# Reshaping a helical minibinder against pancreas/duodenum homeobox protein 1

A phenylalanine at the end of a target helix sits at the heart of this site, meeting side chains from the second and third helices of a 66-residue minibinder. The target is a bacterial sequence listed as pancreas/duodenum homeobox protein 1, possibly a single domain of it.

Target sequence: MTNADQIFTPASLDEIFPPSITDAFFEALFGDAEDGAYDIRLRFEGHSQEELRFAFHLLQRPGMCLACNLTYGLPQVFTRHPLLGVGKLAQSLPERINASMASWALGSTREISRSLHVIPFTIKVA

Starting binder: PTLEDFRAAIDRVGEEGAKADSKEEYFRLEGRKRDIFKVAKKRFKNDPKKIEMVKMFIMAAHAQMN

A model of the two together, with the target as the first chain:
């Protein structure tokens, strides 16, 4: 896993989990992507021998209120939502470093700042 | 319809969604939340604070369904 930092760059993750997924998510939820209060981005936070640590970054859109959107309930939503495809991401991301997924989990939402909340996304690998 | 009427309608969808036992019913109920929000958006067209409150109601019901 020594090359994980070189593979899971912000640019490569934006290709894997593009901005259009945010728009599709809010179109389904509100009927208009412009009603969404945040952008969802996948980011790589680090690794160990047995796990890959990602996070979903929830970035407040200009003029919106991230705090008003109850992001603490989002991990349960993200787990099952077909448009986000988190289960499929968990299976495919380890393959890029020639590893296999053993299990995965989303952690509790953390408020990093008023404009940034993160949902930890951990993949155990074999 | 009042803000409370929208909250009550959205809460009912969340309660039904928590009991949903098929993908088909789950997605139908997700569509109902979306339709309720469209009505609320027209109803409160010039009141962005109320629209944001209805978004909060929807996010709470969304979490309840999952």
């Amino acid at each position: 896993m020594t090359n994980a930092d070189q593979i899971f760059t912000p640019a490569s993750l934006d290709e894997i989990f593009p901005p259009s997924i945010t728009d599709a998510f809010f179109e389904a939820l509100f009927g208009d992507a412009e009603d969404g209060a945040y952008d969802i981005r996948l980011r790589f936070e680090g690794h160990s021998q047995e796990e890959l640590r990602f996070a979903f970054h929830l970035l407040q859109r200009p003029g919106m209120c991230l705090a008003c959107n109850l992001t603490y309930g989002l991990p349960q939503v993200f787990t099952r939502h077909p448009l986000l495809g988190v289960g499929k991401l968990a299976q495919s991301l380890p393959e890029r470093i020639n590893a296999s997924m053993a299990s995965w989990a989303l952690g509790s939402t953390r408020e990093i700042s008023r404009s940034l909340h993160v949902i930890p996304f951990t993949i155990k690998v074999a | 319809p009042t803000l409370e009427d929208f909250r009550a309608a959205i809460d009912r969808v969340g309660e039904e969604g928590a009991k949903a036992d098929s993908k088909e019913e789950y997605f139908r109920l997700e569509g109902r939340k979306r339709d309720i929000f469209k009505v609320a958006k027209k109803r409160f067209k010039n009141d962005p604070k109320k629209i944001e409150m209805v978004k909060m109601f929807i996010m709470a019901a969304h979490a309840q369904m999952n």

Every structure and binding effect here is computed, not measured. Each mutant is built from and compared with the parent, meaning the best design so far, and all substitutions are in the binder.

## 1. Position 55

The first mutant changes K to N at position 55, in helix 3. The lysine lies against target F30 and D35, forming a salt bridge with D35 and a hydrogen bond to its backbone.

The mutant comes out behind in the prediction and is dropped. It has no reliable placement on the target, plausibly because a short, neutral asparagine lacks the lysine's reach and charge.

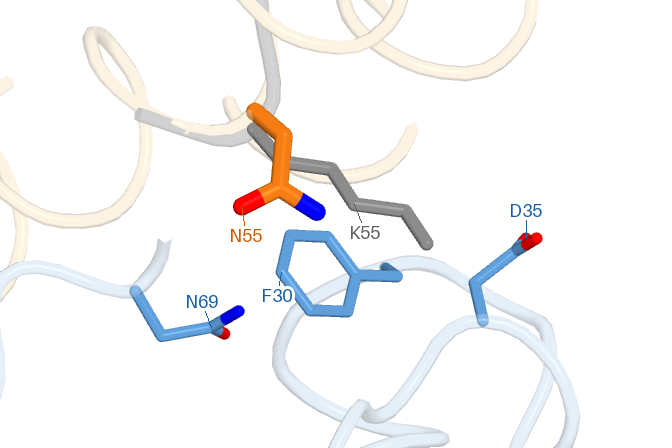
K to N at position 55 beside target F30, D35 and N69, with the old side chain gray, the new one orange and target residues blue. Only one of the repeated predictions is pictured each time, with dashes for its possible hydrogen bonds; only those that persist from model to model count as bonds in the text.

## 2. Positions 34, 56 and 66

This mutant combines R to L at position 34, M to Y at position 56 and N to W at position 66. In helix 2, the arginine meets target A28, F30 and G31 and hydrogen-bonds to the A28 backbone. The methionine touches target C68, and the terminal asparagine touches target V77.

The prediction is about level, so the parent stays. Tyrosine adds target N69 and L70, and tryptophan reaches target R80, H81 and P82. However, leucine gives up target A28 and binder F27 leaves target P82, so gains and losses may cancel.

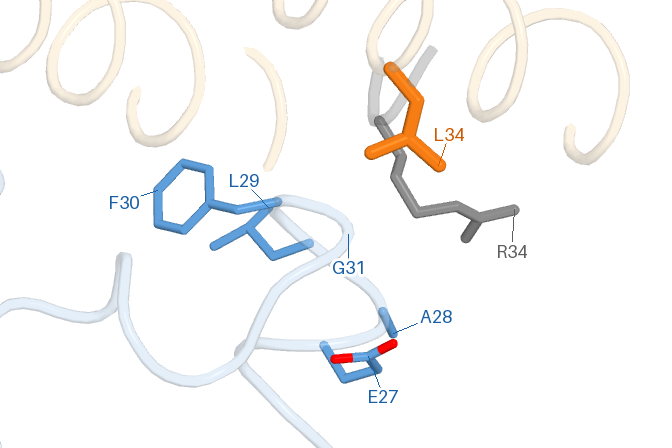
R to L at position 34, with target A28, F30 and G31.

## 3. Positions 37 and 63

Next come F to Y at position 37, in helix 2, and A to S at position 63, in helix 3. The phenylalanine rests against target F30 and D35, the alanine against target G73.

Neither design comes out ahead, and the parent is kept. The tyrosine hydrogen-bonds to target D35, but binder K55 loses its salt bridge there, perhaps an even trade. Serine only grazes the target.

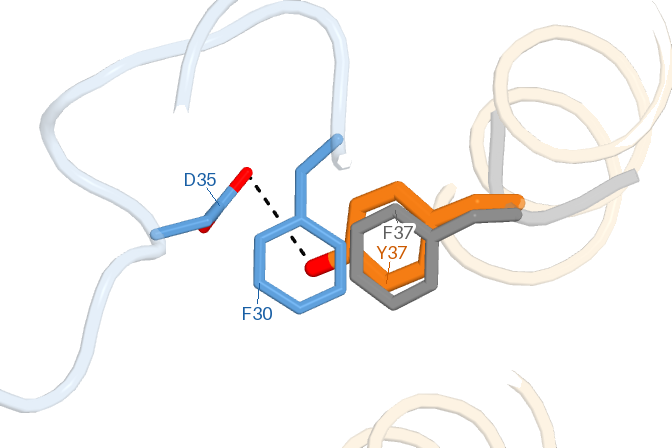
F to Y at position 37, beside target F30 and D35.

## 4. Position 56

A single substitution, M to R at position 56, replaces the helix 3 side chain that touches target C68.

The mutant draws roughly level in the prediction and is not carried forward. Arginine still lies against target C68, suggesting that its long hydrocarbon stem can stand in for methionine.

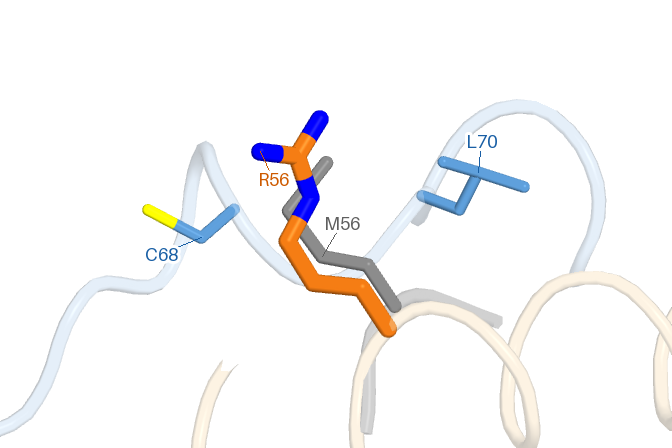
M to R at position 56, near target C68 and L70.

## 5. Positions 34, 37 and 65

Here R to G at position 34 joins F to Q at position 37 and M to D at position 65. The arginine and phenylalanine both contact target F30, while the methionine, in the terminal loop, has no regular partner.

This combination falls behind the parent, with no dependable pose predicted. Stripping nonpolar cover from target F30 is a likely cost, and glycine tends to loosen helices, but the effects cannot be separated.

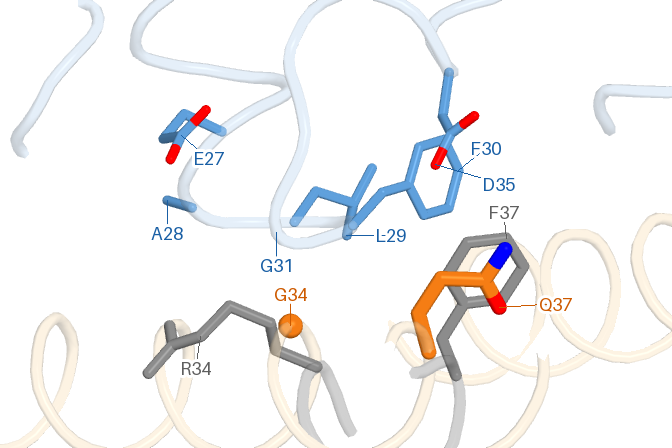
R to G at position 34 and F to Q at position 37, with target A28, F30, G31 and D35.

## 6. Positions 34, 37 and 66

The substitutions are R to V at position 34, F to L at position 37 and N to W at position 66. The old residues at 34 and 37 border target F30, and the asparagine touches target V77.

The mutant comes out ahead in the prediction and becomes the parent. Valine and leucine both keep contact with target F30. Tryptophan spreads over target V77, R80, H81 and P82, while its backbone hydrogen-bonds to target Q76 and R80. That broader footprint may help, although mutant 2 carries the same tryptophan without a gain.

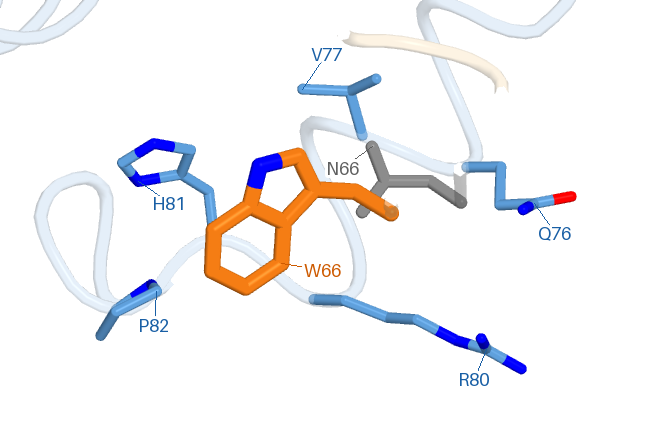
N to W at position 66, among target Q76, V77, R80, H81 and P82.

## 7. Positions 37 and 59

This mutant pairs L to Y at position 37 with M to I at position 59. The leucine touches target F30, and the methionine extends from helix 3 to target L29, F30 and N69.

Predicted binding hardly moves, leaving the parent in place. As in mutant 3, tyrosine hydrogen-bonds to target D35 while binder K55 loses its salt bridge. Isoleucine exchanges target L29 for L70 but holds F30, which may make it tolerable.

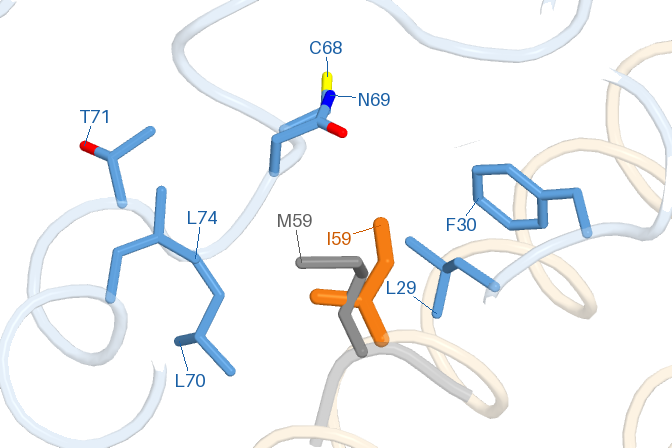
M to I at position 59, with target L29, F30, N69 and L70.

## 8. Positions 27 and 55

Now F to L at position 27 accompanies K to A at position 55. The helix 2 phenylalanine leans on target P82, and the lysine pairs with target D35.

The mutant comes out far behind in the prediction and is discarded, with no trustworthy bound arrangement. In light of mutant 1, losing the lysine is the leading suspect, though removing the aromatic ring may add to the damage.

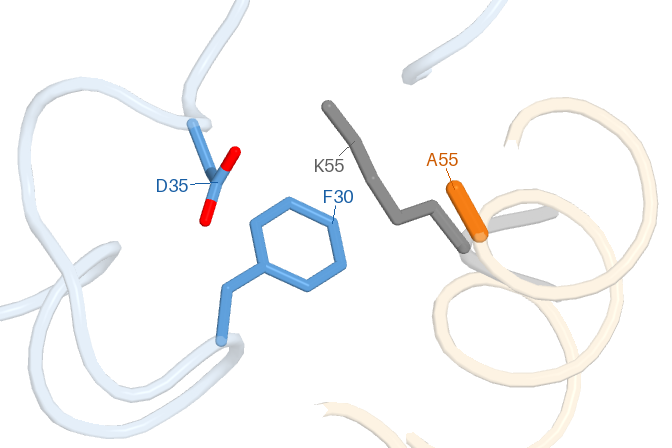
K to A at position 55, laid onto the parent's pose beside target F30 and D35.

## 9. Position 33

The only substitution is K to A at position 33, a helix 2 site with no lasting target contact.

The prediction puts this mutant ahead, making it the new parent. Alanine does not engage the target either. Binder E30 regains a hydrogen bond to target H81 while a few other contacts lapse, so contacts do not clearly explain the gain. Alanine's preference for helices may contribute.

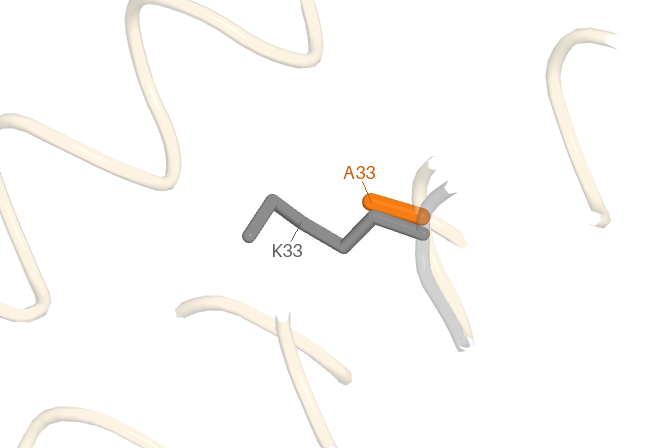
K to A at position 33, with no target residue near enough to draw.

## 10. Positions 41, 59 and 63

This mutant carries K to R at position 41, M to A at position 59 and A to V at position 63. The lysine forms a salt bridge with target D35, the methionine covers target L29 and F30, and the alanine sits against target G73.

It comes out behind, and the parent stands. Arginine preserves the salt bridge, but alanine 59 no longer reaches the target, and valine trades target G73 for a backbone hydrogen bond to target Q76. Lost nonpolar contact at 59 is a probable cause.

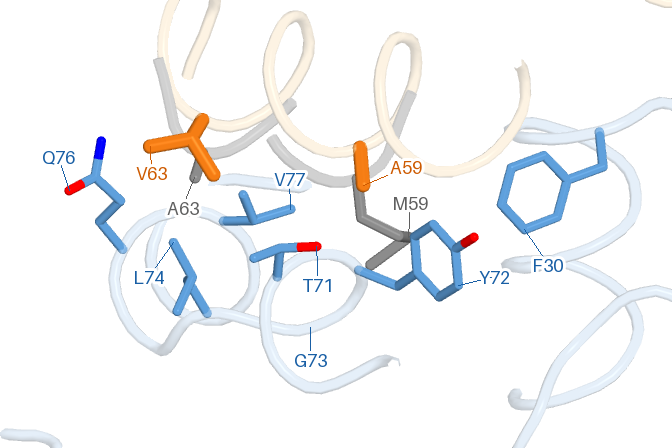
A to V at position 63 and M to A at position 59, near target F30, G73 and Q76.

## 11. Positions 30 and 60

Here the substitutions are E to N at position 30 and A to R at position 60. The helix 2 glutamate hydrogen-bonds to target H81, while the alanine just brushes target L70.

The parent stays ahead in the prediction. Asparagine bonds to the backbone of target A28 instead, and arginine gains nothing at target L70. Losing the histidine partner may matter, as may binder A63 leaving target G73.

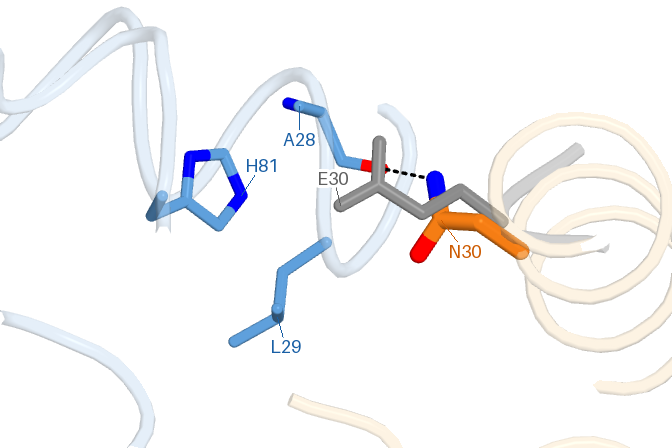
E to N at position 30, with target A28, L29 and H81.

## 12. Position 59

With M to F at position 59, an aromatic ring replaces the flexible chain lying across target L29 and F30.

This mutant lands behind in the prediction and is set aside. The ring contacts target L29 and L74 but misses F30, and binder A63 loses target G73. Being hydrophobic seems insufficient here: the side chain probably also needs a shape that fits against target F30.

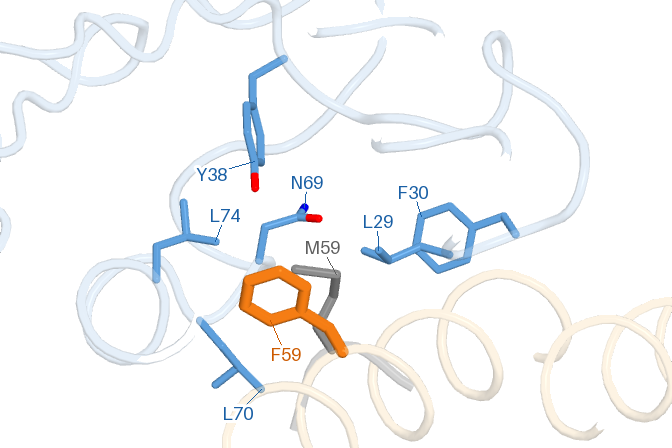
M to F at position 59, among target L29, F30 and L74.

## 13. Positions 55, 63 and 66

This mutant brings together K to W at position 55, A to Y at position 63 and W to Q at position 66. The old residues contact, respectively, target F30 and D35, target G73, and the target patch from V77 to P82.

It comes out behind, so none is kept. Tryptophan 55 touches target F30 and M64 and hydrogen-bonds to D35, but cannot form a salt bridge. Tyrosine adds target Q76, and glutamine meets target Q76 and R80. The missing charge would fit mutants 1 and 8, though it is not isolated here.

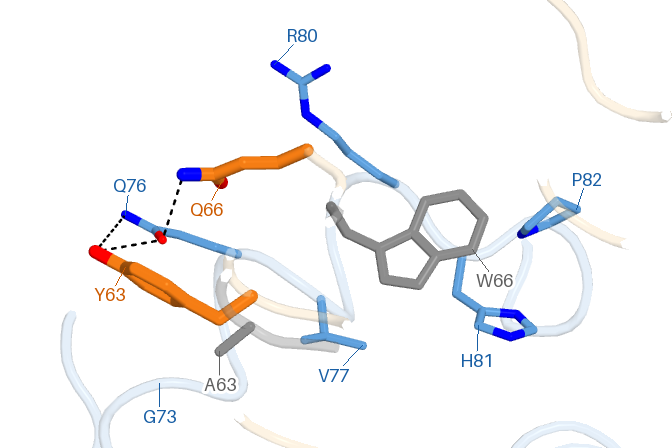
W to Q at position 66 and A to Y at position 63, with target G73, Q76 and R80.

## 14. Positions 34 and 56

Next are V to R at position 34 and M to R at position 56. The valine touches target F30 and G31, and the methionine now only skims target C68.

The pair comes out ahead in the prediction and is carried forward. The restored arginine 34 runs along target A28 through G31 and hydrogen-bonds to the A28 backbone, while arginine 56 bonds to the backbone of target C68. Arginine suits exposed backbone carbonyls, a plausible source of the gain. Its neutral showing at 56 in mutant 4 cautions against crediting that position alone.

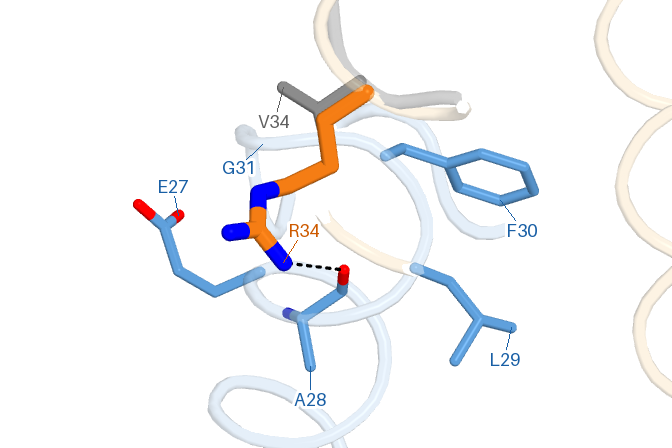
V to R at position 34, alongside target A28, L29, F30 and G31.

## 15. Positions 30 and 34

This mutant has E to S at position 30 and R to Y at position 34. Both old residues touch target A28, with the glutamate hydrogen-bonding to target H81 and the arginine to the A28 backbone.

The prediction leaves it far behind the parent and cannot place it with confidence. Since leucine and valine are tolerated at 34 in earlier mutants, the likelier problems are tyrosine's bulk, serine's short reach, or changing both polar partners together.

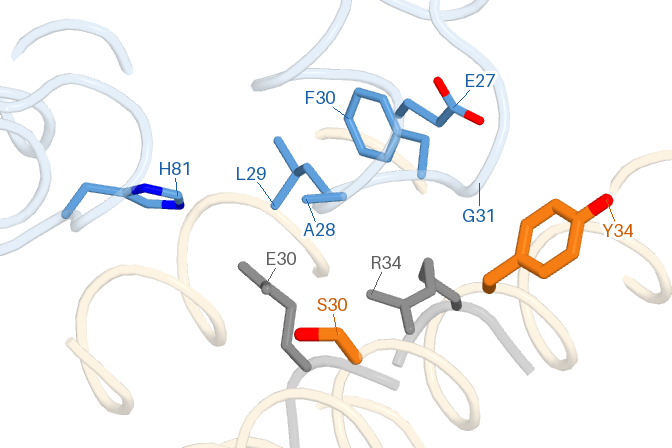
R to Y at position 34 and E to S at position 30, near target A28, F30 and H81.

## 16. Positions 18, 42 and 49

Each helix takes a substitution: A to E at position 18, K to I at position 42 and K to R at position 49. None of the old residues consistently meets the target.

The result is a near tie, and the parent remains. The new side chains also stay off the interface, which probably explains the indifference.

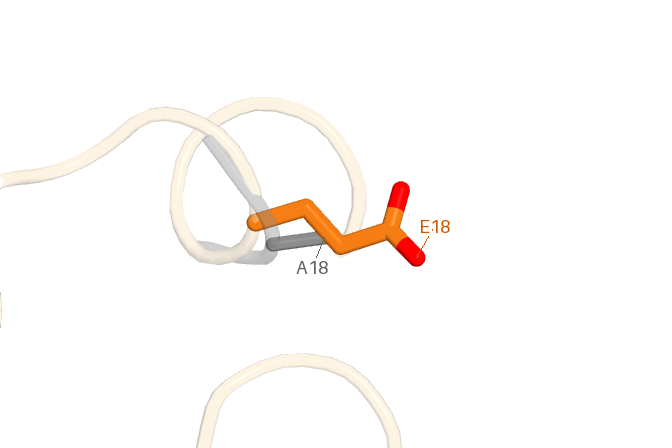
A to E at position 18, with no target residue within drawing range.

## 17. Positions 4 and 66

Here E to A at position 4 comes with W to N at position 66. The helix 1 glutamate has no stable target partner, whereas the tryptophan covers target V77, R80, H81 and P82.

This mutant comes out ahead in the prediction and takes over as parent. Asparagine only grazes target R80, but the backbone of binder M65 now hydrogen-bonds to that residue, and binder Y26 settles against target H81. These neighbors may compensate for the lost ring, or alanine may favor helix 1; neither substitution can claim the credit.

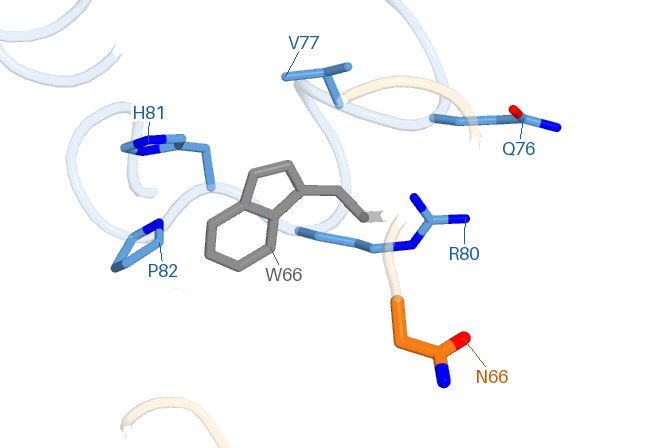
W to N at position 66, beside target V77, R80, H81 and P82.

## 18. Position 23

The substitution K to R at position 23 alters a helix 2 residue that makes no persistent target contact.

The two designs come out about even, so the parent is retained. Arginine keeps the charge and just reaches target P82, apparently too lightly to matter.

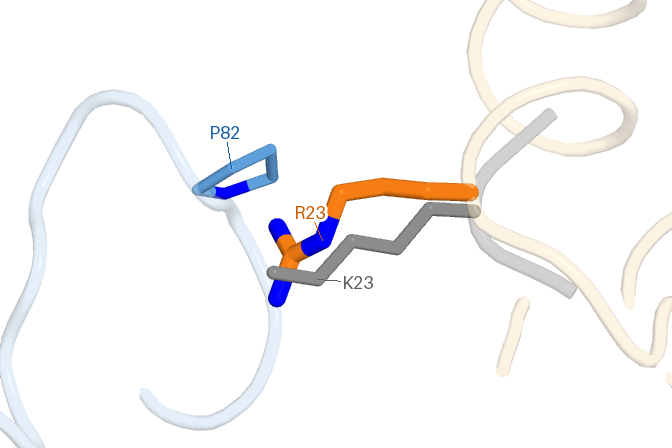
K to R at position 23, near target P82.

## What the predictions favor

The best design is mutant 17, which comes out far ahead of the start and has a confidently predicted interface. Its net substitutions are E to A at position 4, K to A at position 33, F to L at position 37 and M to R at position 56.

Final binder: PTLADFRAAIDRVGEEGAKADSKEEYFRLEGRARDILKVAKKRFKNDPKKIEMVKRFIMAAHAQMN

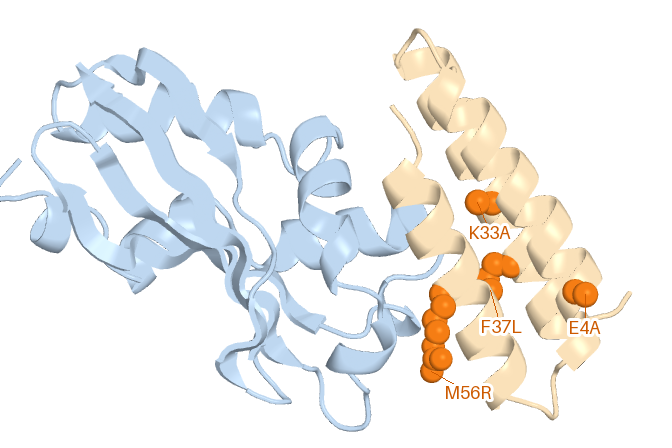
The final complex, with the target pale blue, the binder pale orange and side chains that differ from the start as orange spheres.

The predictions favor nonpolar cover over target L29 and F30, supplied by binder L37, I58 and M59 with H62 alongside. Flexible methionine suits position 59, and a small alanine at 63 fits against target G73. Beside this core, target D35 calls for positive charge from binder K55 and K41; every mutant lacking K55 falls behind.

Around the rim, the favored design uses long polar side chains: binder E30 for target H81, and binder R34 and R56 for the target backbone at A28 and C68. Binder Y26 and F27 lay aromatic rings against target H81 and P82, and position 66 need not be large. Off the interface, alanine is preferred to lysine at 33.

The predictions argue against an uncharged residue at 55 and phenylalanine at 59. With less certainty, because these substitutions come in combinations, they also disfavor alanine at 59, shorter neutral residues at 30, and glycine or tyrosine at 34.